Interviewer: The target is the Polymerase beta nucleotidyltransferase domain-containing protein, with this sequence: MNTTKHSLKLSQKEAVVKKISSYLHGECDEITAAYLFGSFVTEDSFADIDLGIITNVEPESSLNYELNLESKLERVIKYPMDIRIINRAPLSFCQSVIRNGRIVVDRDPNMRADFEGLILKKYFDFAPFHRRYLQEVINAPI

The starting minibinder is: GLSPAERRLYDEILRAMRHARAGITEGDRQAIARELARPGGVEKVVRKLLLILSDDPDAANLFADALREYARA

Structure prediction before any mutation:
Amino acid sequence: MNTTKHSLKLSQKEAVVKKISSYLHGECDEITAAYLFGSFVTEDSFADIDLGIITNVEPESSLNYELNLESKLERVIKYPMDIRIINRAPLSFCQSVIRNGRIVVDRDPNMRADFEGLILKKYFDFAPFHRRYLQEVINAPI
Amino acid sequence: GLSPAERRLYDEILRAMRHARAGITEGDRQAIARELARPGGVEKVVRKLLLILSDDPDAANLFADALREYARA
Repeated sequence: MNTTKHSLKLSQKEAVVKKISSYLHGECDEITAAYLFGSFVTEDSFADIDLGIITNVEPESSLNYELNLESKLERVIKYPMDIRIINRAPLSFCQSVIRNGRIVVDRDPNMRADFEGLILKKYFDFAPFHRRYLQEVINAPI
Repeated sequence: GLSPAERRLYDEILRAMRHARAGITEGDRQAIARELARPGGVEKVVRKLLLILSDDPDAANLFADALREYARA
């Protein structure tokens, strides 16, 4: 659990967003879409910066990719990051990212629209089952 | 290297991922071990695994048990 909270003015947040976007555009050609989401986007304070990404090719190890990219970006922006490849992430997570997220990379808008449409369709077909299951897992003691 | 407590947690993480049929690659194993050895790395690994295991409550429970044991060490 990360208990350190950060609070930034809007202009400071926008500078951080610009750094993230610039890094992803310059260094990560495989990332076709990226969303900032979570408390960094929606709240006055945040513990880390949540980033959901769609890649054009899924890496051999998503964990290795995510952790390495977090490490590289954290050196640039100096805030903790939580980066998730959402190509095949659980539907409720993908839905929350696309519903609440702010686009910072959009190399293929038609692909992104197709992805979002598919996620929303699947999510609403299975939402009652998915929400109950996730509540049980999320509420488990840690 | 990993401490004895970190090594036990690592082994239990791999057990939970196998239970979930998450498809453990060599890259996954190396990434988890590297991160567990870093300051704050256990917390990052926990956050990653909670999402990965979210569709398998039995695997999530195995992982939760492993975390409780680690916290006692």

Designer: All structures and effects on binding are computed estimates, untested by experiment.

Interviewer: What does Asp28Pro + Arg34Gln + Val46Thr do to the binder?

Designer: It scores far below the start, with no reliable pose. In the binder's second helix, Asp28 and Arg34 had hydrogen-bonded to the target's Ser61 and Asn64, while Val46 had no steady contact. Proline lacks both a polar side chain and a backbone NH, so it is a plausible cause. The start remains the working design.

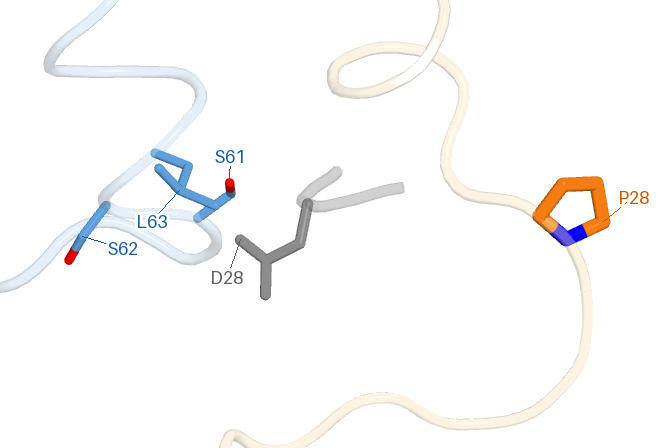
Asp28Pro overlaid on the earlier pose near target Ser61 and Leu63, with the old side chain gray, the new orange and target residues blue. Each close-up shows one of several predicted models, with close polar atoms joined by dashes; the text goes by what most predictions agree on, which may be fewer bonds.

Interviewer: And Lys44Val, in the third helix?

Designer: It scores about level with the working design, which stays. Lysine formed salt bridges with the target's Glu70 and Glu74 and bonded to its Met81 backbone; valine merely grazes its Leu67. Binder Lys48 gains a backbone hydrogen bond to target Arg84, which may compensate.

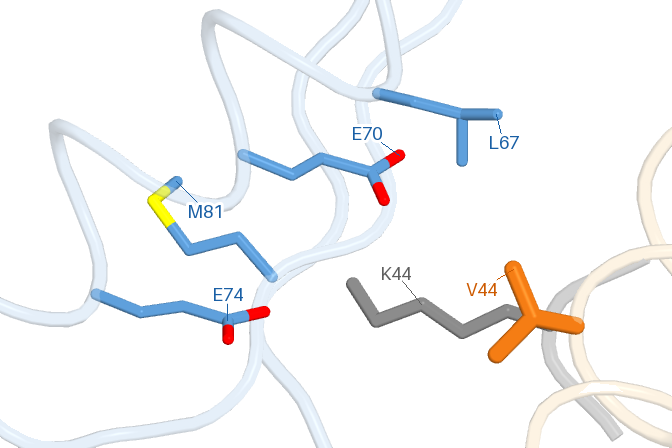
Lys44Val beside target Leu67, Glu70, Glu74 and Met81.

Interviewer: How does Gly27Lys + Val45Leu + Lys48His fare?

Designer: It scores above the start and becomes the working design. Lys27 rests against the target's Glu60 and Asn64, which glycine hardly reached, and Leu45 adds hydrophobic contact with its Leu63. Lys48 had salt bridges to target Glu66, Glu70 and Asp82, but sat near the positive Arg84. His48 hydrogen-bonds to both glutamates and that arginine, perhaps easing repulsion. Any of these mutations could contribute.

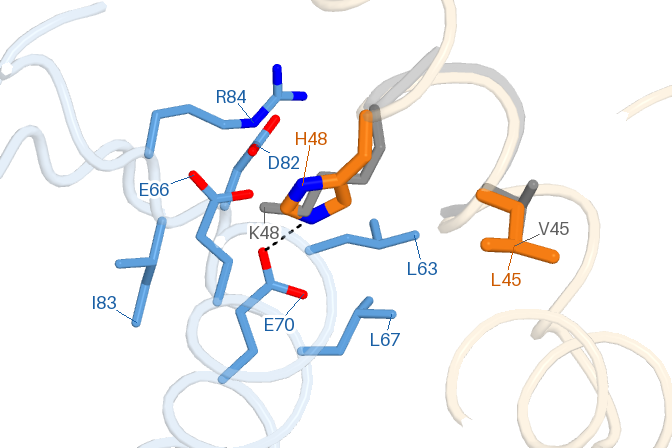
Lys48His and Val45Leu near target Leu63, Glu66, Glu70 and Arg84.

Interviewer: What about Thr25Val + Lys27Asp + Leu45Phe?

Designer: By the model, it is far less likely to bind, and its placement is uncertain. The binder's loop residue Thr25 and nearby Lys27 both lay against target Glu60, which aspartate could repel. Phenylalanine might also crowd target Leu63.

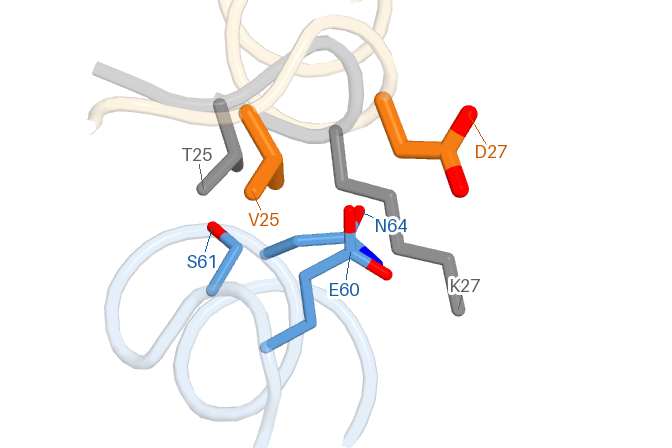
Lys27Asp and Thr25Val overlaid on the earlier pose near target Glu60 and Asn64.

Interviewer: What happens with Glu35Ile + Leu51Tyr?

Designer: The pair scores far below the working design. Ile35, in the second helix, still meets target Leu67. Tyr51, in the third, keeps leucine's contacts with target Arg84, Pro90 and Phe93 and adds Ala89. These contacts don't explain the drop.

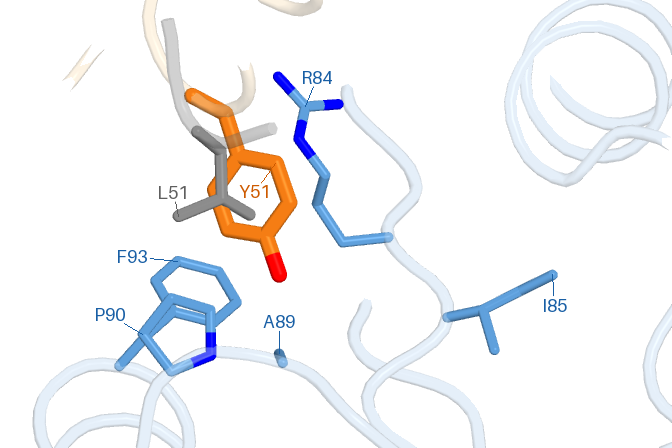
Leu51Tyr among target Arg84, Ala89, Pro90 and Phe93.

Interviewer: And Asp28Gln + Ile32Thr + Leu51Phe?

Designer: This also falls far below, without a dependable pose. It alters the hydrogen bond to target Ser61, puts a polar group where Ile32 covered target Leu63, and enlarges residue 51. Their effects can't be separated.

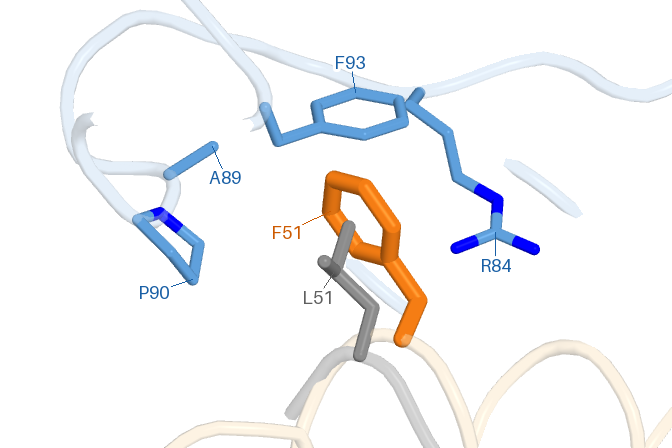
Leu51Phe overlaid on the earlier pose near target Arg84, Pro90 and Phe93.

Interviewer: Where does Lys44His + Arg47Met + Asp55Trp land?

Designer: Far below the working design, with no trustworthy arrangement. Lys44 had paired with target Glu70 and Glu74, and Arg47 with target Asp82, so losing both charges may weaken attraction to this acidic surface. Tryptophan also adds bulk to a binder loop that only brushed target Pro90.

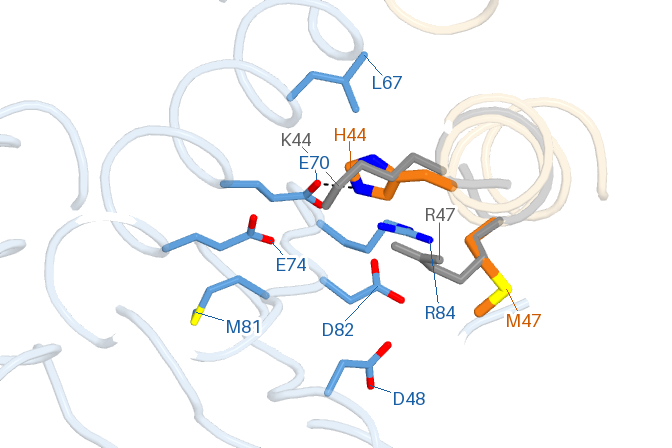
Lys44His and Arg47Met near target Glu70, Glu74 and Asp82.

Interviewer: How about Lys27Arg + Glu35Pro + Arg47Leu?

Designer: The model finds it much less likely to bind and cannot place it confidently. Arg27 keeps its charge, but leucine cannot replace Arg47's salt bridge, and proline may distort the binder helix facing target Leu67.

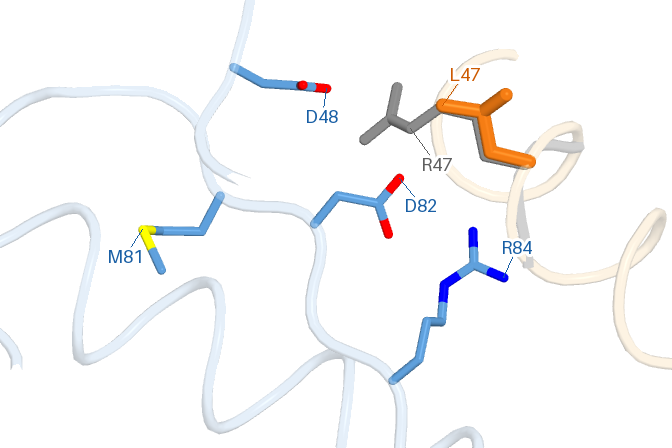
Arg47Leu overlaid on the earlier pose near target Asp48, Asp82 and Arg84.

Interviewer: What does Glu35Asp do alone?

Designer: It scores far below the working design. Aspartate still touches target Leu67, but the binder's pose shifts. Glutamate's longer chain may cover the leucine while holding its charge farther away, and it generally suits helices better.

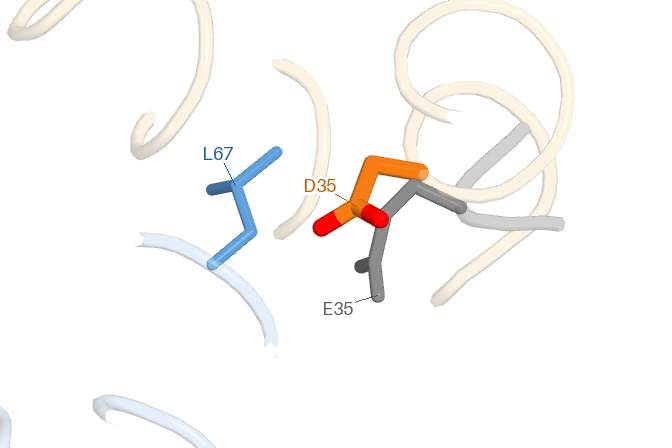
Glu35Asp beside target Leu67.

Interviewer: And Lys27Ala + Ala31Ser + Arg47Ala?

Designer: That scores below the working design. Ser31, in the second helix, gains a hydrogen bond to target Asn64, but binder Arg34 loses its own. Ala27 no longer reaches target Glu60. Ala47 keeps the backbone bond to target Arg84 without the salt bridge to Asp82. The losses apparently outweigh the gains.

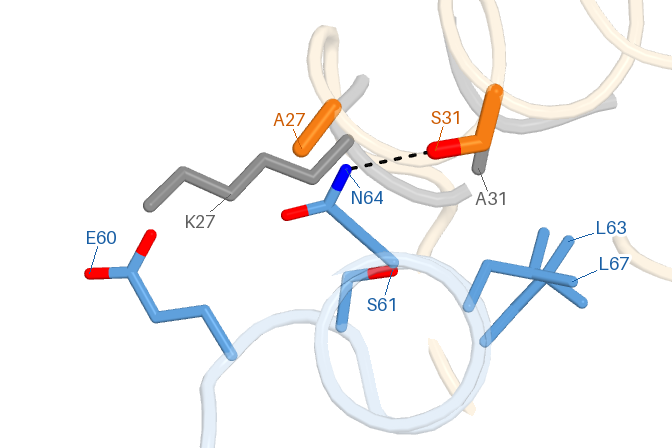
Ala31Ser and Lys27Ala near target Glu60, Leu63 and Asn64.

Interviewer: What comes of Ile32Val + Lys44Val?

Designer: It is far less likely to bind, by the model, and no clear pose emerges. Lys44Val was tolerated earlier, which casts suspicion on shortening Ile32 against target Leu63. However, the binder then had Lys48, so Lys44's charge may matter more now.

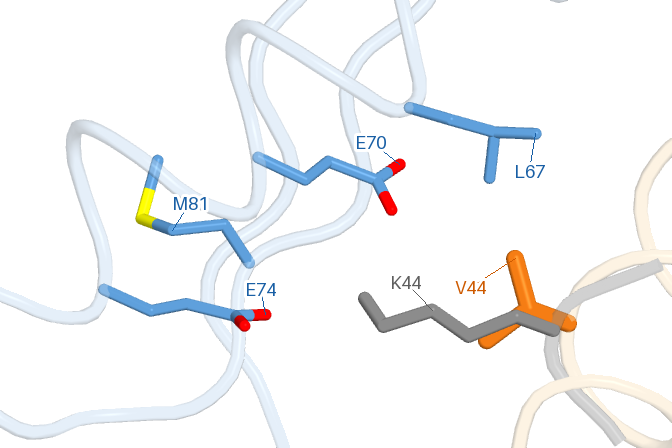
Lys44Val overlaid on the earlier pose near target Glu70 and Glu74.

Interviewer: Take Thr25Glu + His48Lys + Leu51Tyr.

Designer: It scores far below the working design, with an unreliable pose. Glu25 brings negative charge toward target Glu60, Lys48 restores a positive charge near target Arg84, and Tyr51 adds bulk. The start accommodated Lys48, so lysine alone is a doubtful explanation.

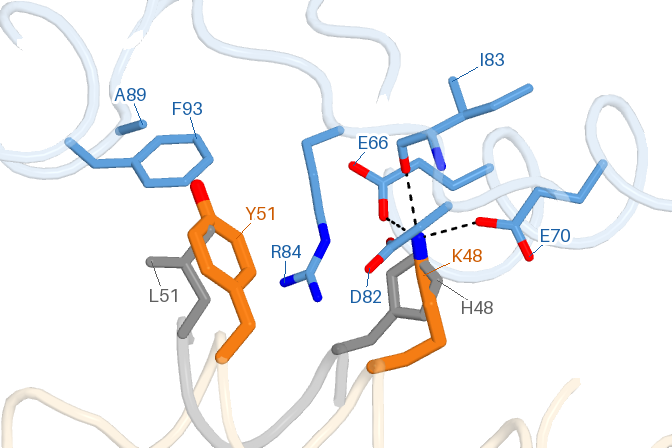
His48Lys and Leu51Tyr near target Glu66, Glu70, Arg84 and Phe93.

Interviewer: And Thr25Lys + His48Leu?

Designer: Again far below, and the model cannot settle on a placement. Leucine cannot make histidine's hydrogen bonds to target Glu66, Glu70 and Arg84. Binder position 25 could matter too, since valine, glutamate and lysine there all accompany large drops.

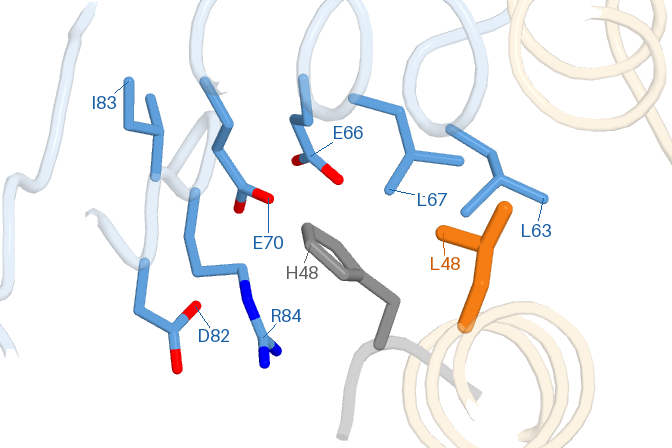
His48Leu overlaid on the earlier pose near target Glu66, Glu70 and Arg84.

Interviewer: How does Leu51Gln + Ser54Asn compare?

Designer: It scores below the working design. Gln51 hydrogen-bonds to target Arg84 but gives up leucine's packing against Pro90 and Phe93. Asn54 loses serine's faint touch on that proline, and binder Leu45 leaves target Leu63. A polar bond seems a poor trade for hydrophobic contact here.

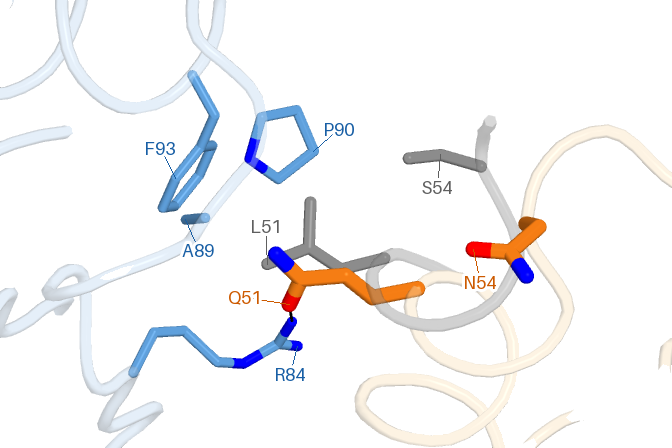
Leu51Gln and Ser54Asn near target Arg84, Pro90 and Phe93.

Interviewer: What about Ile52Arg, in the third helix?

Designer: The model rates it more likely to bind, making it the working design. Isoleucine no longer had a steady contact. Arginine lies along the target's Leu63, hydrogen-bonds to Ser62 and forms a salt bridge with Glu66. Its long stem and charged tip suit a hydrophobic spot with an acidic rim.

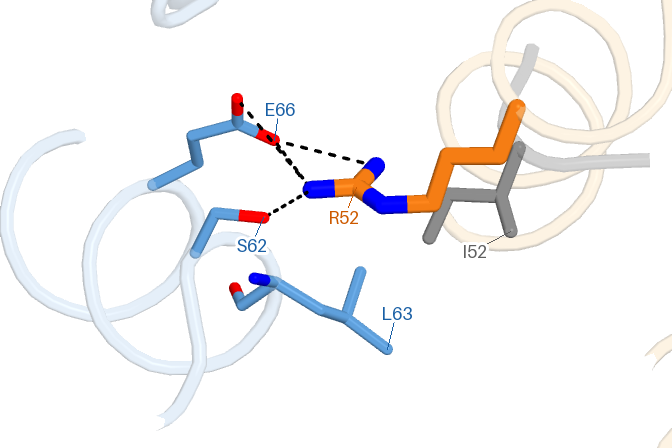
Ile52Arg with target Ser62, Leu63 and Glu66.

Interviewer: And Ile24Val + Asp55Glu + Phe63Leu?

Designer: This scores above the working design and replaces it. In the loop, Glu55 packs against target Pro90, which the shorter aspartate only skimmed. Binder positions 24, in another loop, and 63, in the fourth helix, make no steady target contact before or after. Extra reach may help, but so might internal changes.

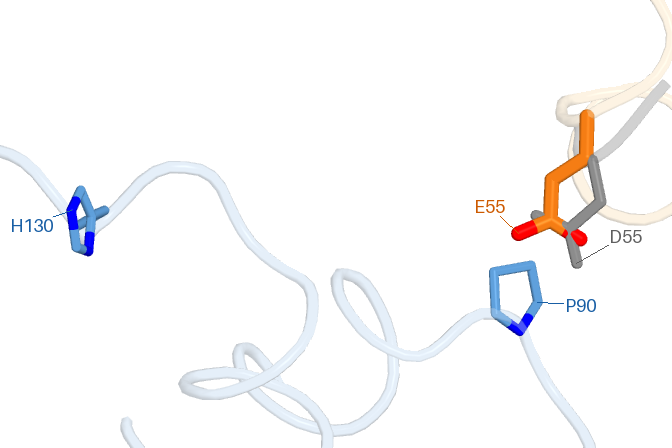
Asp55Glu near target Pro90 and His130.

Interviewer: What does Glu35Gln + Leu51Ile + Arg52Leu give?

Designer: A design scoring below the working one. Gln35 still meets target Leu67, and Ile51 keeps target Phe93 while exchanging Pro90 for Arg84. Leu52 loses all of arginine's contacts, the likeliest cause given arginine's earlier benefit.

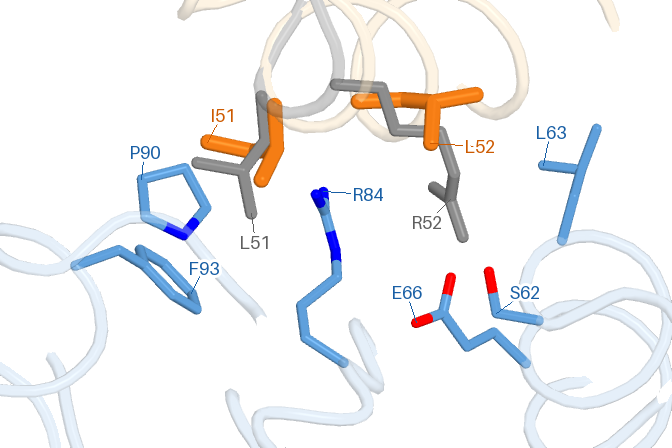
Leu51Ile and Arg52Leu near target Ser62, Glu66, Pro90 and Phe93.

Interviewer: And Ala31Leu + Glu43Trp + Leu51Glu?

Designer: It scores far below, with no credible pose. Larger side chains replace Ala31 against target Asn64 and the third helix's Glu43 against target Met1. Glu51 puts charge by the target's nonpolar Pro90 and Phe93. Crowding or charge burial could be responsible.

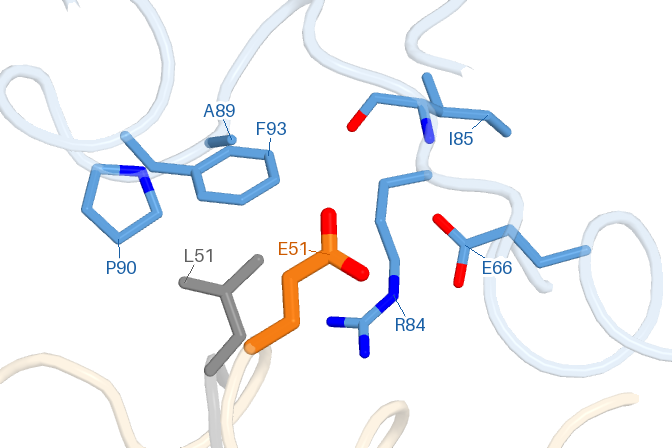
Leu51Glu overlaid on the earlier pose near target Arg84, Pro90 and Phe93.

Interviewer: How does Ala22Ile + Asp56Ser do?

Designer: It scores above the working design and is carried forward. Neither loop position steadily touches the target, before or after, but binder Lys27 gains a salt bridge to target Glu60. The effect may be indirect, through loop shape or reduced negative charge.

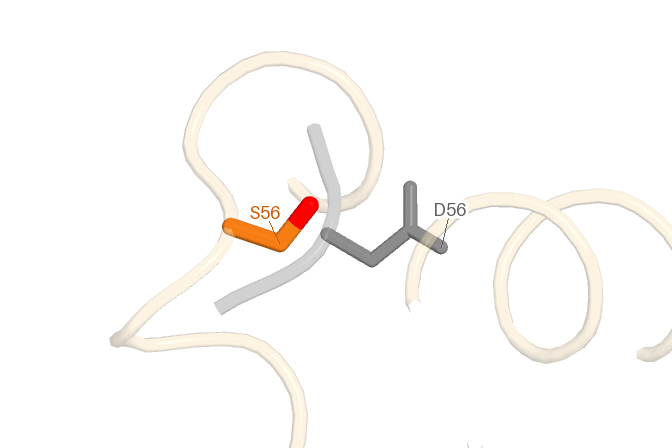
Asp56Ser, with no target residue close enough to be drawn.

Interviewer: Which design is best overall?

Designer: That one, which scores far above the start and has a confidently predicted interface. It carries Ala22Ile + Ile24Val + Gly27Lys + Val45Leu + Lys48His + Ile52Arg + Asp55Glu + Asp56Ser + Phe63Leu.

Its sequence is: GLSPAERRLYDEILRAMRHARIGVTEKDRQAIARELARPGGVEKLVRHLLLRLSESPDAANLLADALREYARA

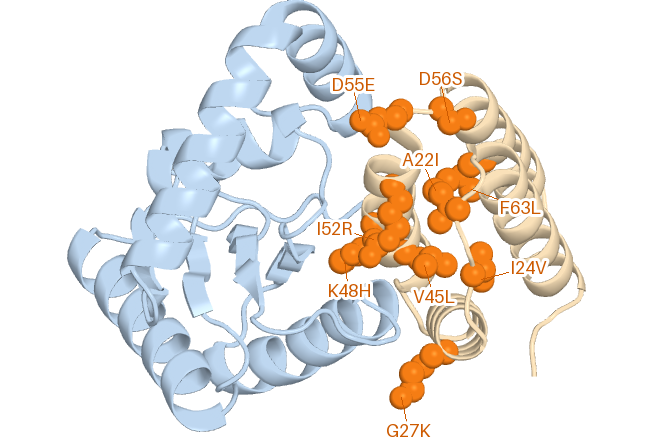
The final complex, with the target pale blue, the binder pale orange and side chains differing from the start as orange spheres.

Interviewer: So what does this target want from a binder?

Designer: The predictions favor hydrophobic packing surrounded by matching polar groups. Binder Ile32 and Leu45 cover target Leu63, while Leu51 meets target Pro90 and Phe93. At binder position 35, glutamate suits target Leu67 much better than aspartate.

For the target's acids, they favor long positive side chains on the binder: Lys27 for Glu60, Lys44 for Glu70 and Glu74, Arg47 for Asp48 or Asp82, and Arg52 for Glu66. Arg52 has the clearest support, whereas Lys44 was dispensable at the start. Binder His48 offers hydrogen bonds to target Glu66 and Glu70 without a full charge beside Arg84, and binder Asp28 and Arg34 bond to target Ser61 and Asn64.

The predictions discourage prolines in the contacting helix, acids facing target Glu60, removing several positive charges together, and replacing binder Thr25, Ile32 or Leu51. Those warnings come from combined mutations, so the cost of each alone is uncertain.